# An antibody Fv against a nuclear transport factor 2 family protein

The target is a nuclear transport factor 2 family protein from Pseudomonadota.

Target sequence: MDVTLDSIERETEAILAVERRRQHALIAVDLGALDALFAEDLVHVHSTGRVHDKTALLRHIERKRGFIAIERGALTIRIEGAFAVMTGPMRSLMREADGSTAWMPSFVTQVLRRDAHGWRFISFQLTVDREA

Starting Fv, numbered sequentially along each chain: VH: EVQLQQSGPELVQPGASVKISCKTSGYPSNIFALHWVKQSHGKSLEWIGGIHNQYHLISYKQSFKDKATLTVDKSSSTAYMELNSLTSEDSAVYYCATYRGLYWGQGTLVTVSA VL: DILLTQSPAILSVSPGERVSFSCRASQSVEDYLHWFQQRINGSPRLLIEYASTLASGIPSRFSGSGSGTDFTLTINSVESEDIADYYCQQTLSDPRTFGSGTKLEIK

Every structure and outcome here was predicted by computation, and none was measured.

## The heavy-chain loops and CDR-L3

The first mutant combined VH Y55T and VH L57S. Y55 had packed against target I8 and hydrogen-bonded to the backbone of target I79, while L57 lay against target V3, L5 and I8. The pair made the Fv bind worse in the prediction. No reliable pose emerged, but small polar side chains probably covered this hydrophobic patch poorly. The starting design remained the current lead.

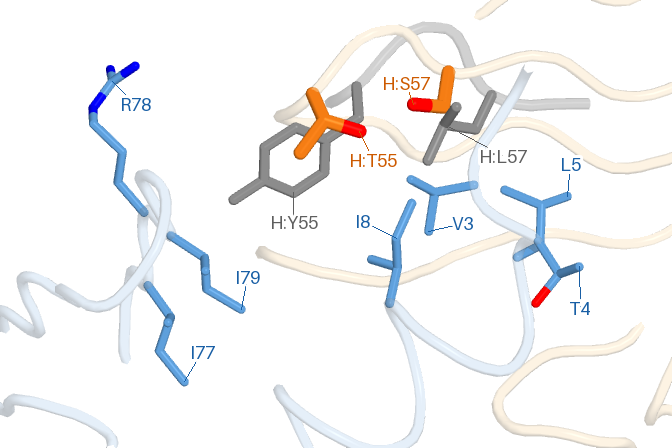
VH Y55T and L57S near target V3, L5, I8 and I79, with old side chains in gray, new ones in orange and target residues in blue. Throughout, dashed lines are the polar contacts of just the one model drawn; the description keeps to bonds found in a majority of the models.

Next came VH L57V, at the same patch, and VL S93R, where the serine only grazed target D6. Together they left predicted binding about unchanged and were not kept. V57 still packed on target L5, and R93 remained at the fringe of D6. A smaller hydrophobic residue seemed tolerable at VH 57, and the added positive charge formed no salt bridge.

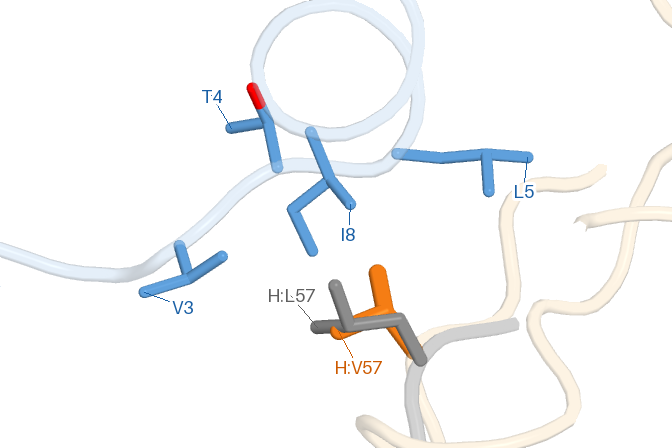
VH L57V beside target V3, L5 and I8.

VH I31N replaced a residue resting on target T76, and VL R96W removed a salt bridge to target E9. Under this mutant, the modelled interaction was favoured, and it became the current lead. N31 hydrogen-bonded to the backbone of target I77, while W96 packed on and hydrogen-bonded to target D6. A like-charge approach between VL D94 and D6 also disappeared. An amide suits the exposed backbone of a strand, though either substitution could have supplied the gain.

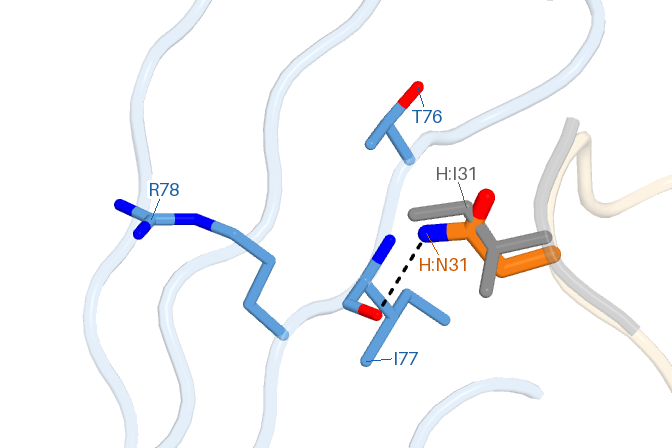
VH I31N beside target T76, I77 and R78.

## VH position 50 and its surroundings

VH P28M altered a residue whose backbone hydrogen-bonded to that of target L75, and VH G50D placed a side chain where glycine had just brushed target L5. Carrying both, the predicted complex appeared far less stable than the current lead. It could not be placed with confidence. A carboxylate beside a leucine may have been costly, as may the loss of proline's rigidity.

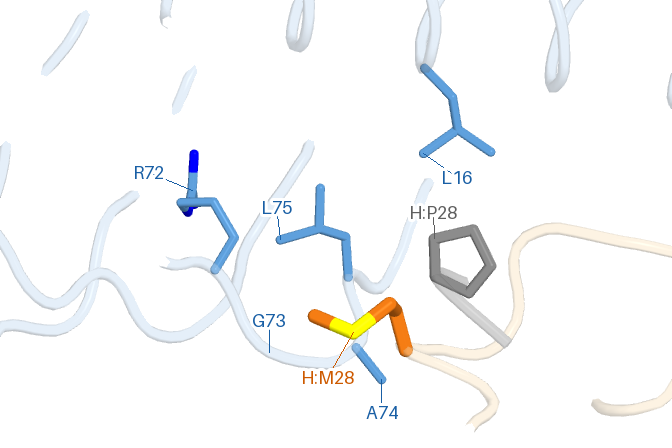
VH P28M near target A74 and L75.

VH G50L revisited that glycine, together with VL D94G, whose aspartate now lay only lightly against target D6. The binder was predicted to engage the target far less readily, again without a trustworthy pose. Since acidic and hydrophobic replacements of G50 had both fared badly, lack of room was a plausible cause, although each had a partner substitution.

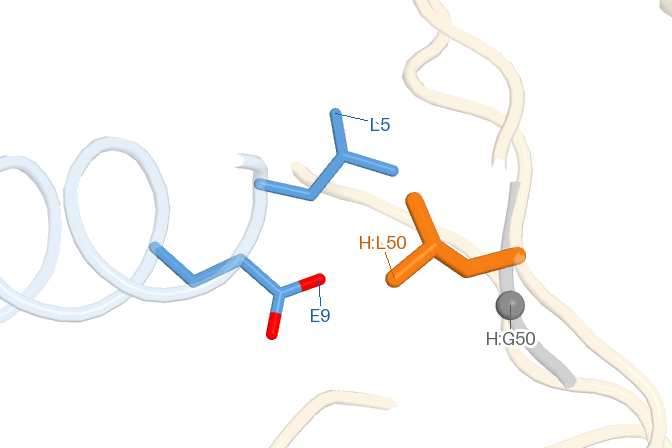
VH G50L near target L5 and E9.

## Along the target helix

VH Y99S removed a ring that packed on target E9, R10 and E13, and VH L102D changed a residue at the margin of E13. These made the Fv bind worse in the model. S99 scarcely reached E9 and E13, and D102 brought a negative charge close to E13. Lost packing and repulsion probably both contributed.

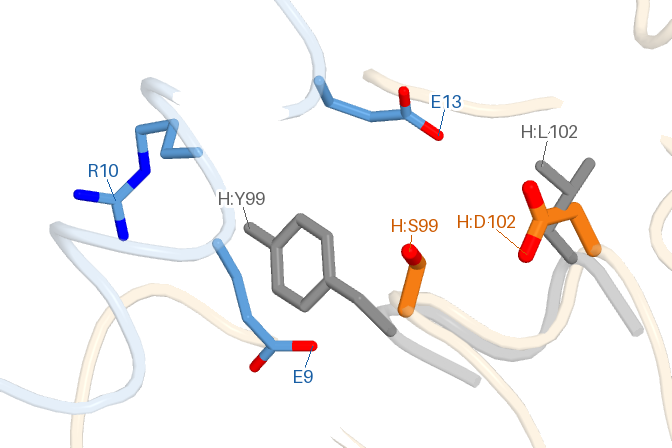
VH Y99S and L102D near target E9, R10 and E13.

VH N30H was paired with VH L57W. N30 had packed on target A74 and L75 and hydrogen-bonded to the L75 backbone and to T76; L57 now lay against target L5. The pair hurt predicted binding severely. With no dependable pose, one could only suspect that the rings crowded the interface or that N30's polar contacts were disrupted.

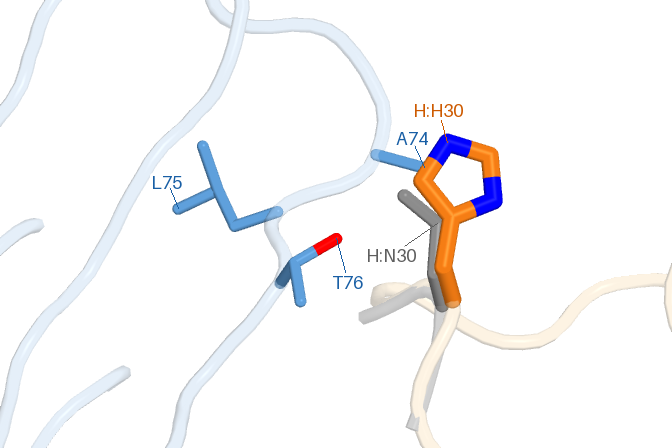
VH N30H beside target A74, L75 and T76.

VH Y55Q and VH Y99V replaced both the tyrosine at target I8 and I79 and the one spanning target E9, R10 and E13. Under this mutant, the computed interaction was disfavoured. Q55 kept the I8 packing but lost the hydrogen bond to I79, while V99 packed on D6 and E9 and no longer on R10 or E13. Neither seemed to replace a tyrosine's broad, flat surface.

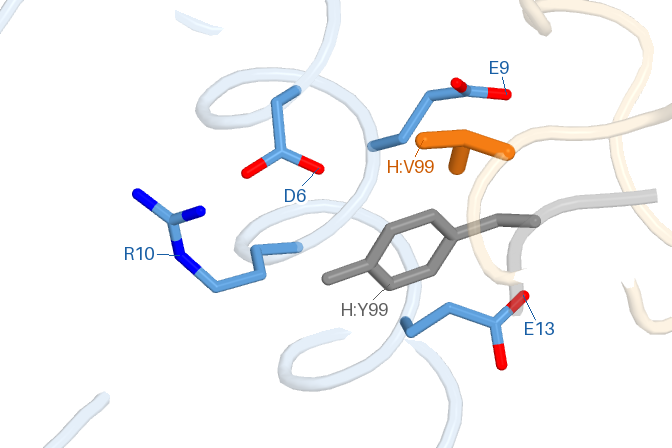
VH Y99V near target D6, E9, R10 and E13.

The same two tyrosines then became VH Y55G and VH Y99E. With these, the predicted complex appeared much less stable than the current lead, and its arrangement was uncertain. Glycine offered no side chain to target I8, and glutamate would probably have been repelled by target E9 and E13.

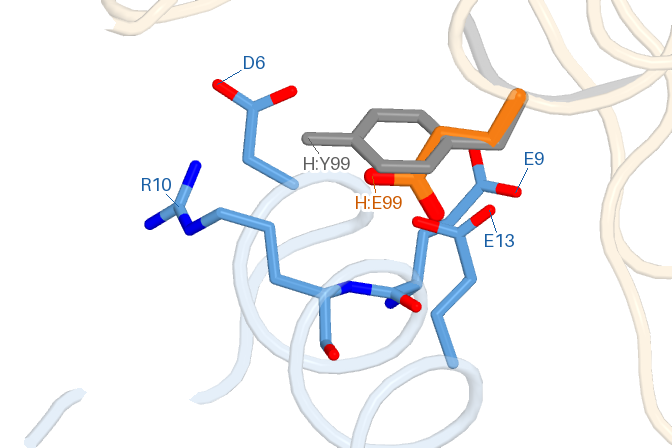
VH Y99E near target D6, E9, R10 and E13.

VH L57F enlarged the residue packing on target L5, while VL T91S trimmed one that skimmed target D6 and R10. The Fv was predicted to bind far less readily, and no convincing pose was found. The result echoed the mutant containing L57W and suggested little room for a ring, but T91S could also have been responsible.

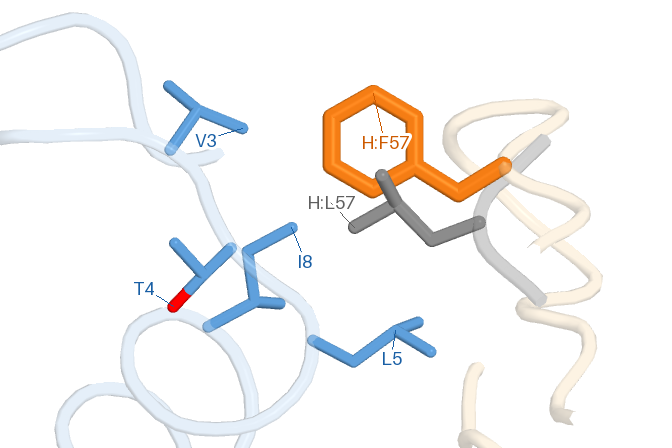
VH L57F beside target V3, L5 and I8.

## CDR-L3 and the neighbouring heavy-chain loops

VH A33V enlarged a residue packed on target E9, and VL W96R exchanged the tryptophan on target D6 for the original arginine. This made modelled binding worse. R96 recovered its salt bridge to E9, and V33 packed on L5 as well as E9. Elsewhere, VH Y99 and VL Y50 gained contacts, while VH H52 lost its packing on L5. The result fitted a preference for an aromatic residue at VL 96, although valine may instead have crowded the helix.

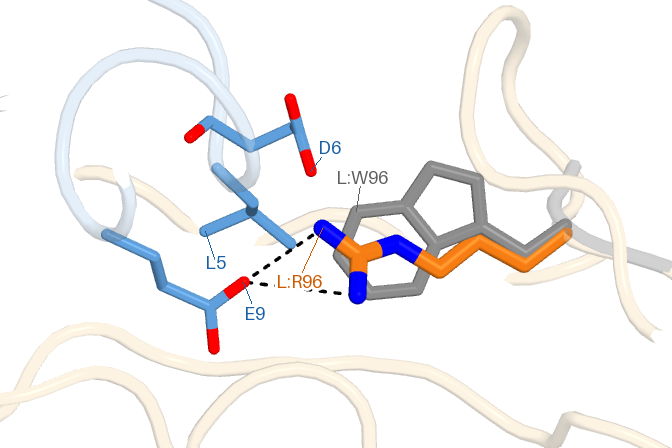
VL W96R near target L5, D6 and E9.

VH P28N changed the proline whose backbone bonded to target L75, and VL W96Y changed the ring packed on and hydrogen-bonded to target D6. The pair helped predicted binding and became the current lead. N28 hydrogen-bonded to the L75 backbone and to T76. Y96 kept the D6 packing and hydrogen-bonded to E9, combining the ring contact of tryptophan with the polar partner of arginine.

The contacts of CDR-H1 also shifted. VH S29 and N30 gave up their hydrogen bonds to the target, while N31 gained one to the L75 backbone and packed on T12, and F32 packed on E9. Either site could have explained the improvement.

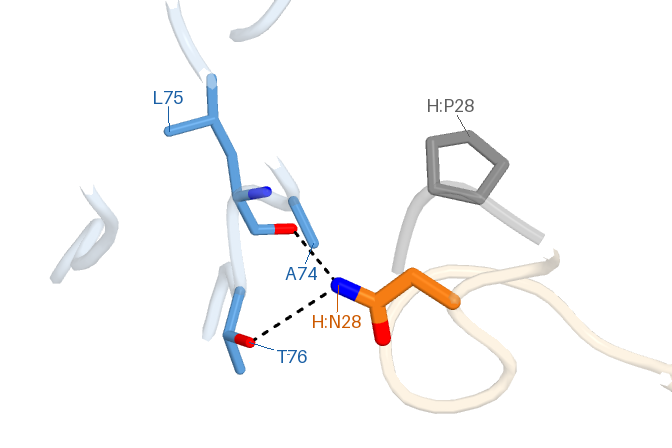
VH P28N beside target A74, L75 and T76.

VH Y55Q returned alongside VH L57Y. In the current lead, Y55 packed on target I8 and R78 and bonded to the I79 backbone, while L57 touched target V3. Under this mutant, the predicted interaction was strongly disfavoured, and the pose was unresolved. A ring at position 57 apparently could not stand in for the one at 55, and may itself have been too bulky.

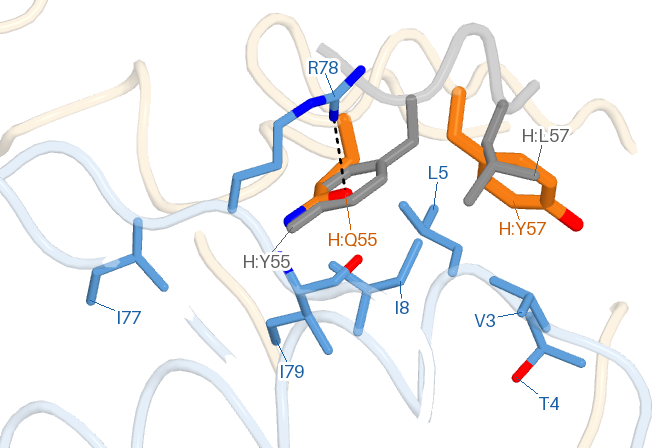
VH Y55Q and L57Y near target V3, I8, R78 and I79.

VH S59R lengthened a residue on target L5, and VL Y96F removed the hydroxyl from the ring that contacted target D6 and E9. Carrying them, the modelled complex appeared less stable than the current lead. R59 still packed on L5 and F96 on D6, but the hydrogen bond to E9 was gone. VL L92 lost its hold on target R10 and VL D94 its backbone bond to D6, while VL D31 and Y32 made new polar contacts with R10. The hydroxyl probably mattered, though arginine beside a leucine may also have been unfavourable.

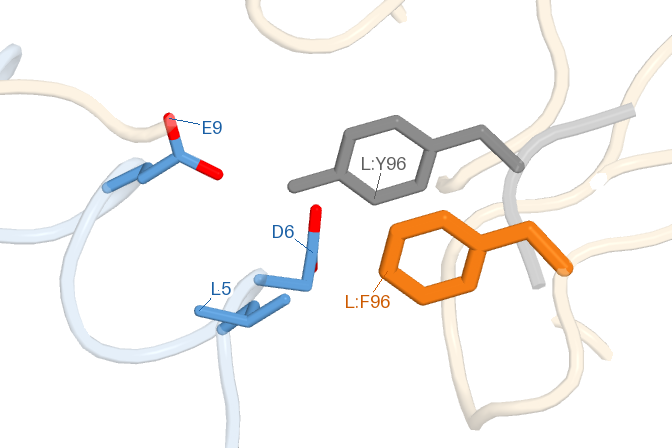
VL Y96F near target L5, D6 and E9.

## CDR-H2 and its partners

VH N30V changed a residue now only loosely touching target T76 and I77, and VH H52V replaced a ring packed on target L5. The binder was predicted to engage the target less readily. Both valines made only glancing contacts. VH W47 picked up packing on L5, but VH Q54 lost its packing on R78 and VL L92 its packing on R10. Valine was probably too short to fill the histidine's place.

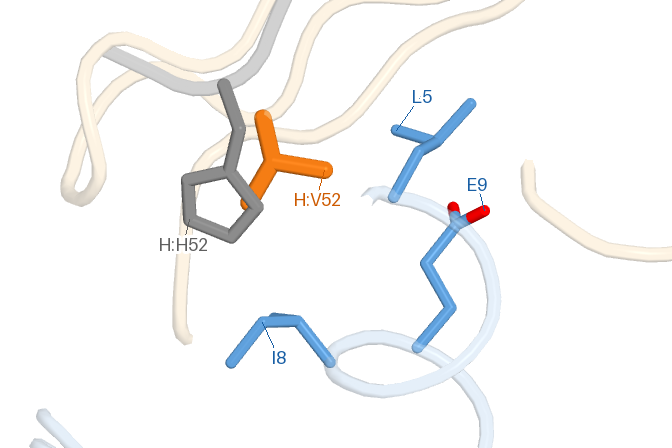
VH H52V near target L5, I8 and E9.

VH Y55Q, at the contact with target I8, R78 and I79, was then combined with VL T91S, at the edge of target R10. They made computed binding far worse. Q55 retained the I8 packing and the I79 hydrogen bond but lost R78. Neighbouring VH Q54 lost both R78 and its bond to the I77 backbone, while S91 merely brushed D6. The tyrosine ring may have supported this strand contact. However, both mutants containing T91S fared very badly, so that small change remained suspect.

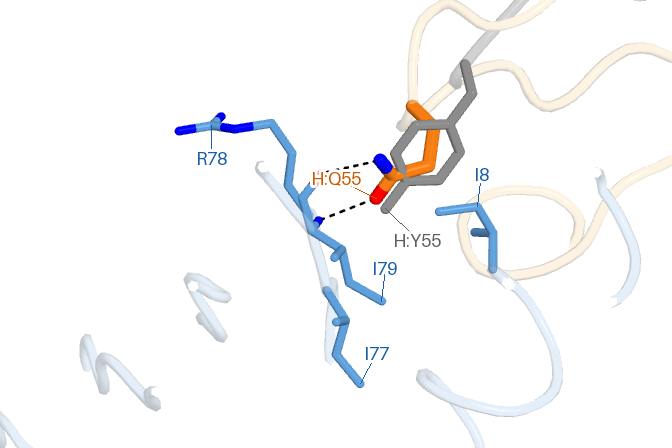
VH Y55Q beside target I8, R78 and I79.

VH S59R, at the contact with target L5, was paired with VH R100M, which removed a salt bridge to target E13. The pair greatly hurt predicted binding. R59 hardly met L5, and M100 only grazed E9. VH N31 also lost its T12 packing and its bonds to the L75 and I77 backbones. Losing the charge partner of E13 was a likely cause, though S59R had appeared in another weaker mutant too.

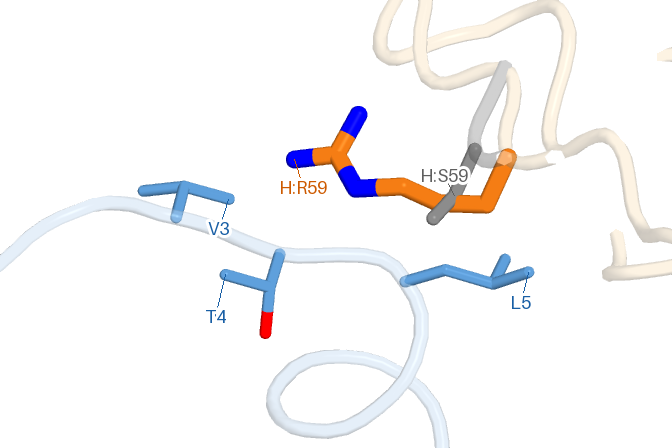
VH S59R near target V3, T4 and L5.

## The interface as a whole

The best design carried VH P28N, VH I31N and VL R96Y, the last reached by way of tryptophan. It was predicted to bind far better than the starting Fv, with moderate confidence in its interface.

Final sequence: VH: EVQLQQSGPELVQPGASVKISCKTSGYNSNNFALHWVKQSHGKSLEWIGGIHNQYHLISYKQSFKDKATLTVDKSSSTAYMELNSLTSEDSAVYYCATYRGLYWGQGTLVTVSA VL: DILLTQSPAILSVSPGERVSFSCRASQSVEDYLHWFQQRINGSPRLLIEYASTLASGIPSRFSGSGSGTDFTLTINSVESEDIADYYCQQTLSDPYTFGSGTKLEIK

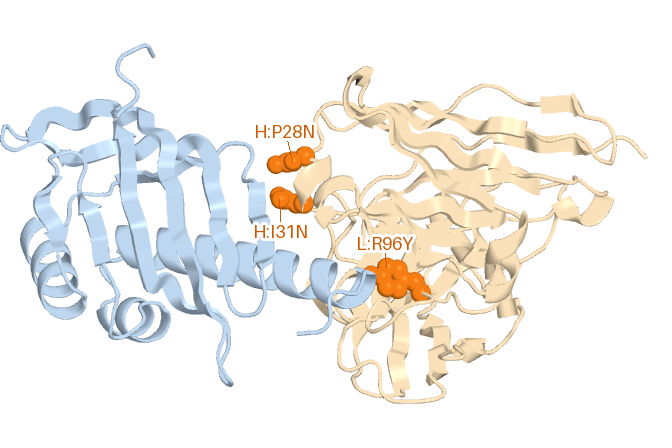
The final complex, with the target in pale blue, the binder in pale orange and side chains that differ from the start as orange spheres.

Because substitutions came in pairs, the preferences at single positions remain inferences. Along target L75 to I79, the predictions favour polar groups that meet the backbone, supplied by asparagines at VH 28 and 31 and by VH Q54. They also favour tyrosine at VH 55, covering target I8 and R78.

On the acidic helix, they favour tyrosine at VL 96 to pack on target D6 and hydrogen-bond to E9, tyrosine at VH 99 across E9 and E13, and arginine at VH 100 to pair with E13. VH F32 and H35 also contact this helix, but were never varied.

Around target V3 and L5, the predictions favour a modest aliphatic residue at VH 57, histidine at VH 52 and glycine at VH 50. They argue against rings at VH 57, arginine at VH 59, shrinking the interface tyrosines and placing acidic side chains near target E9 or E13.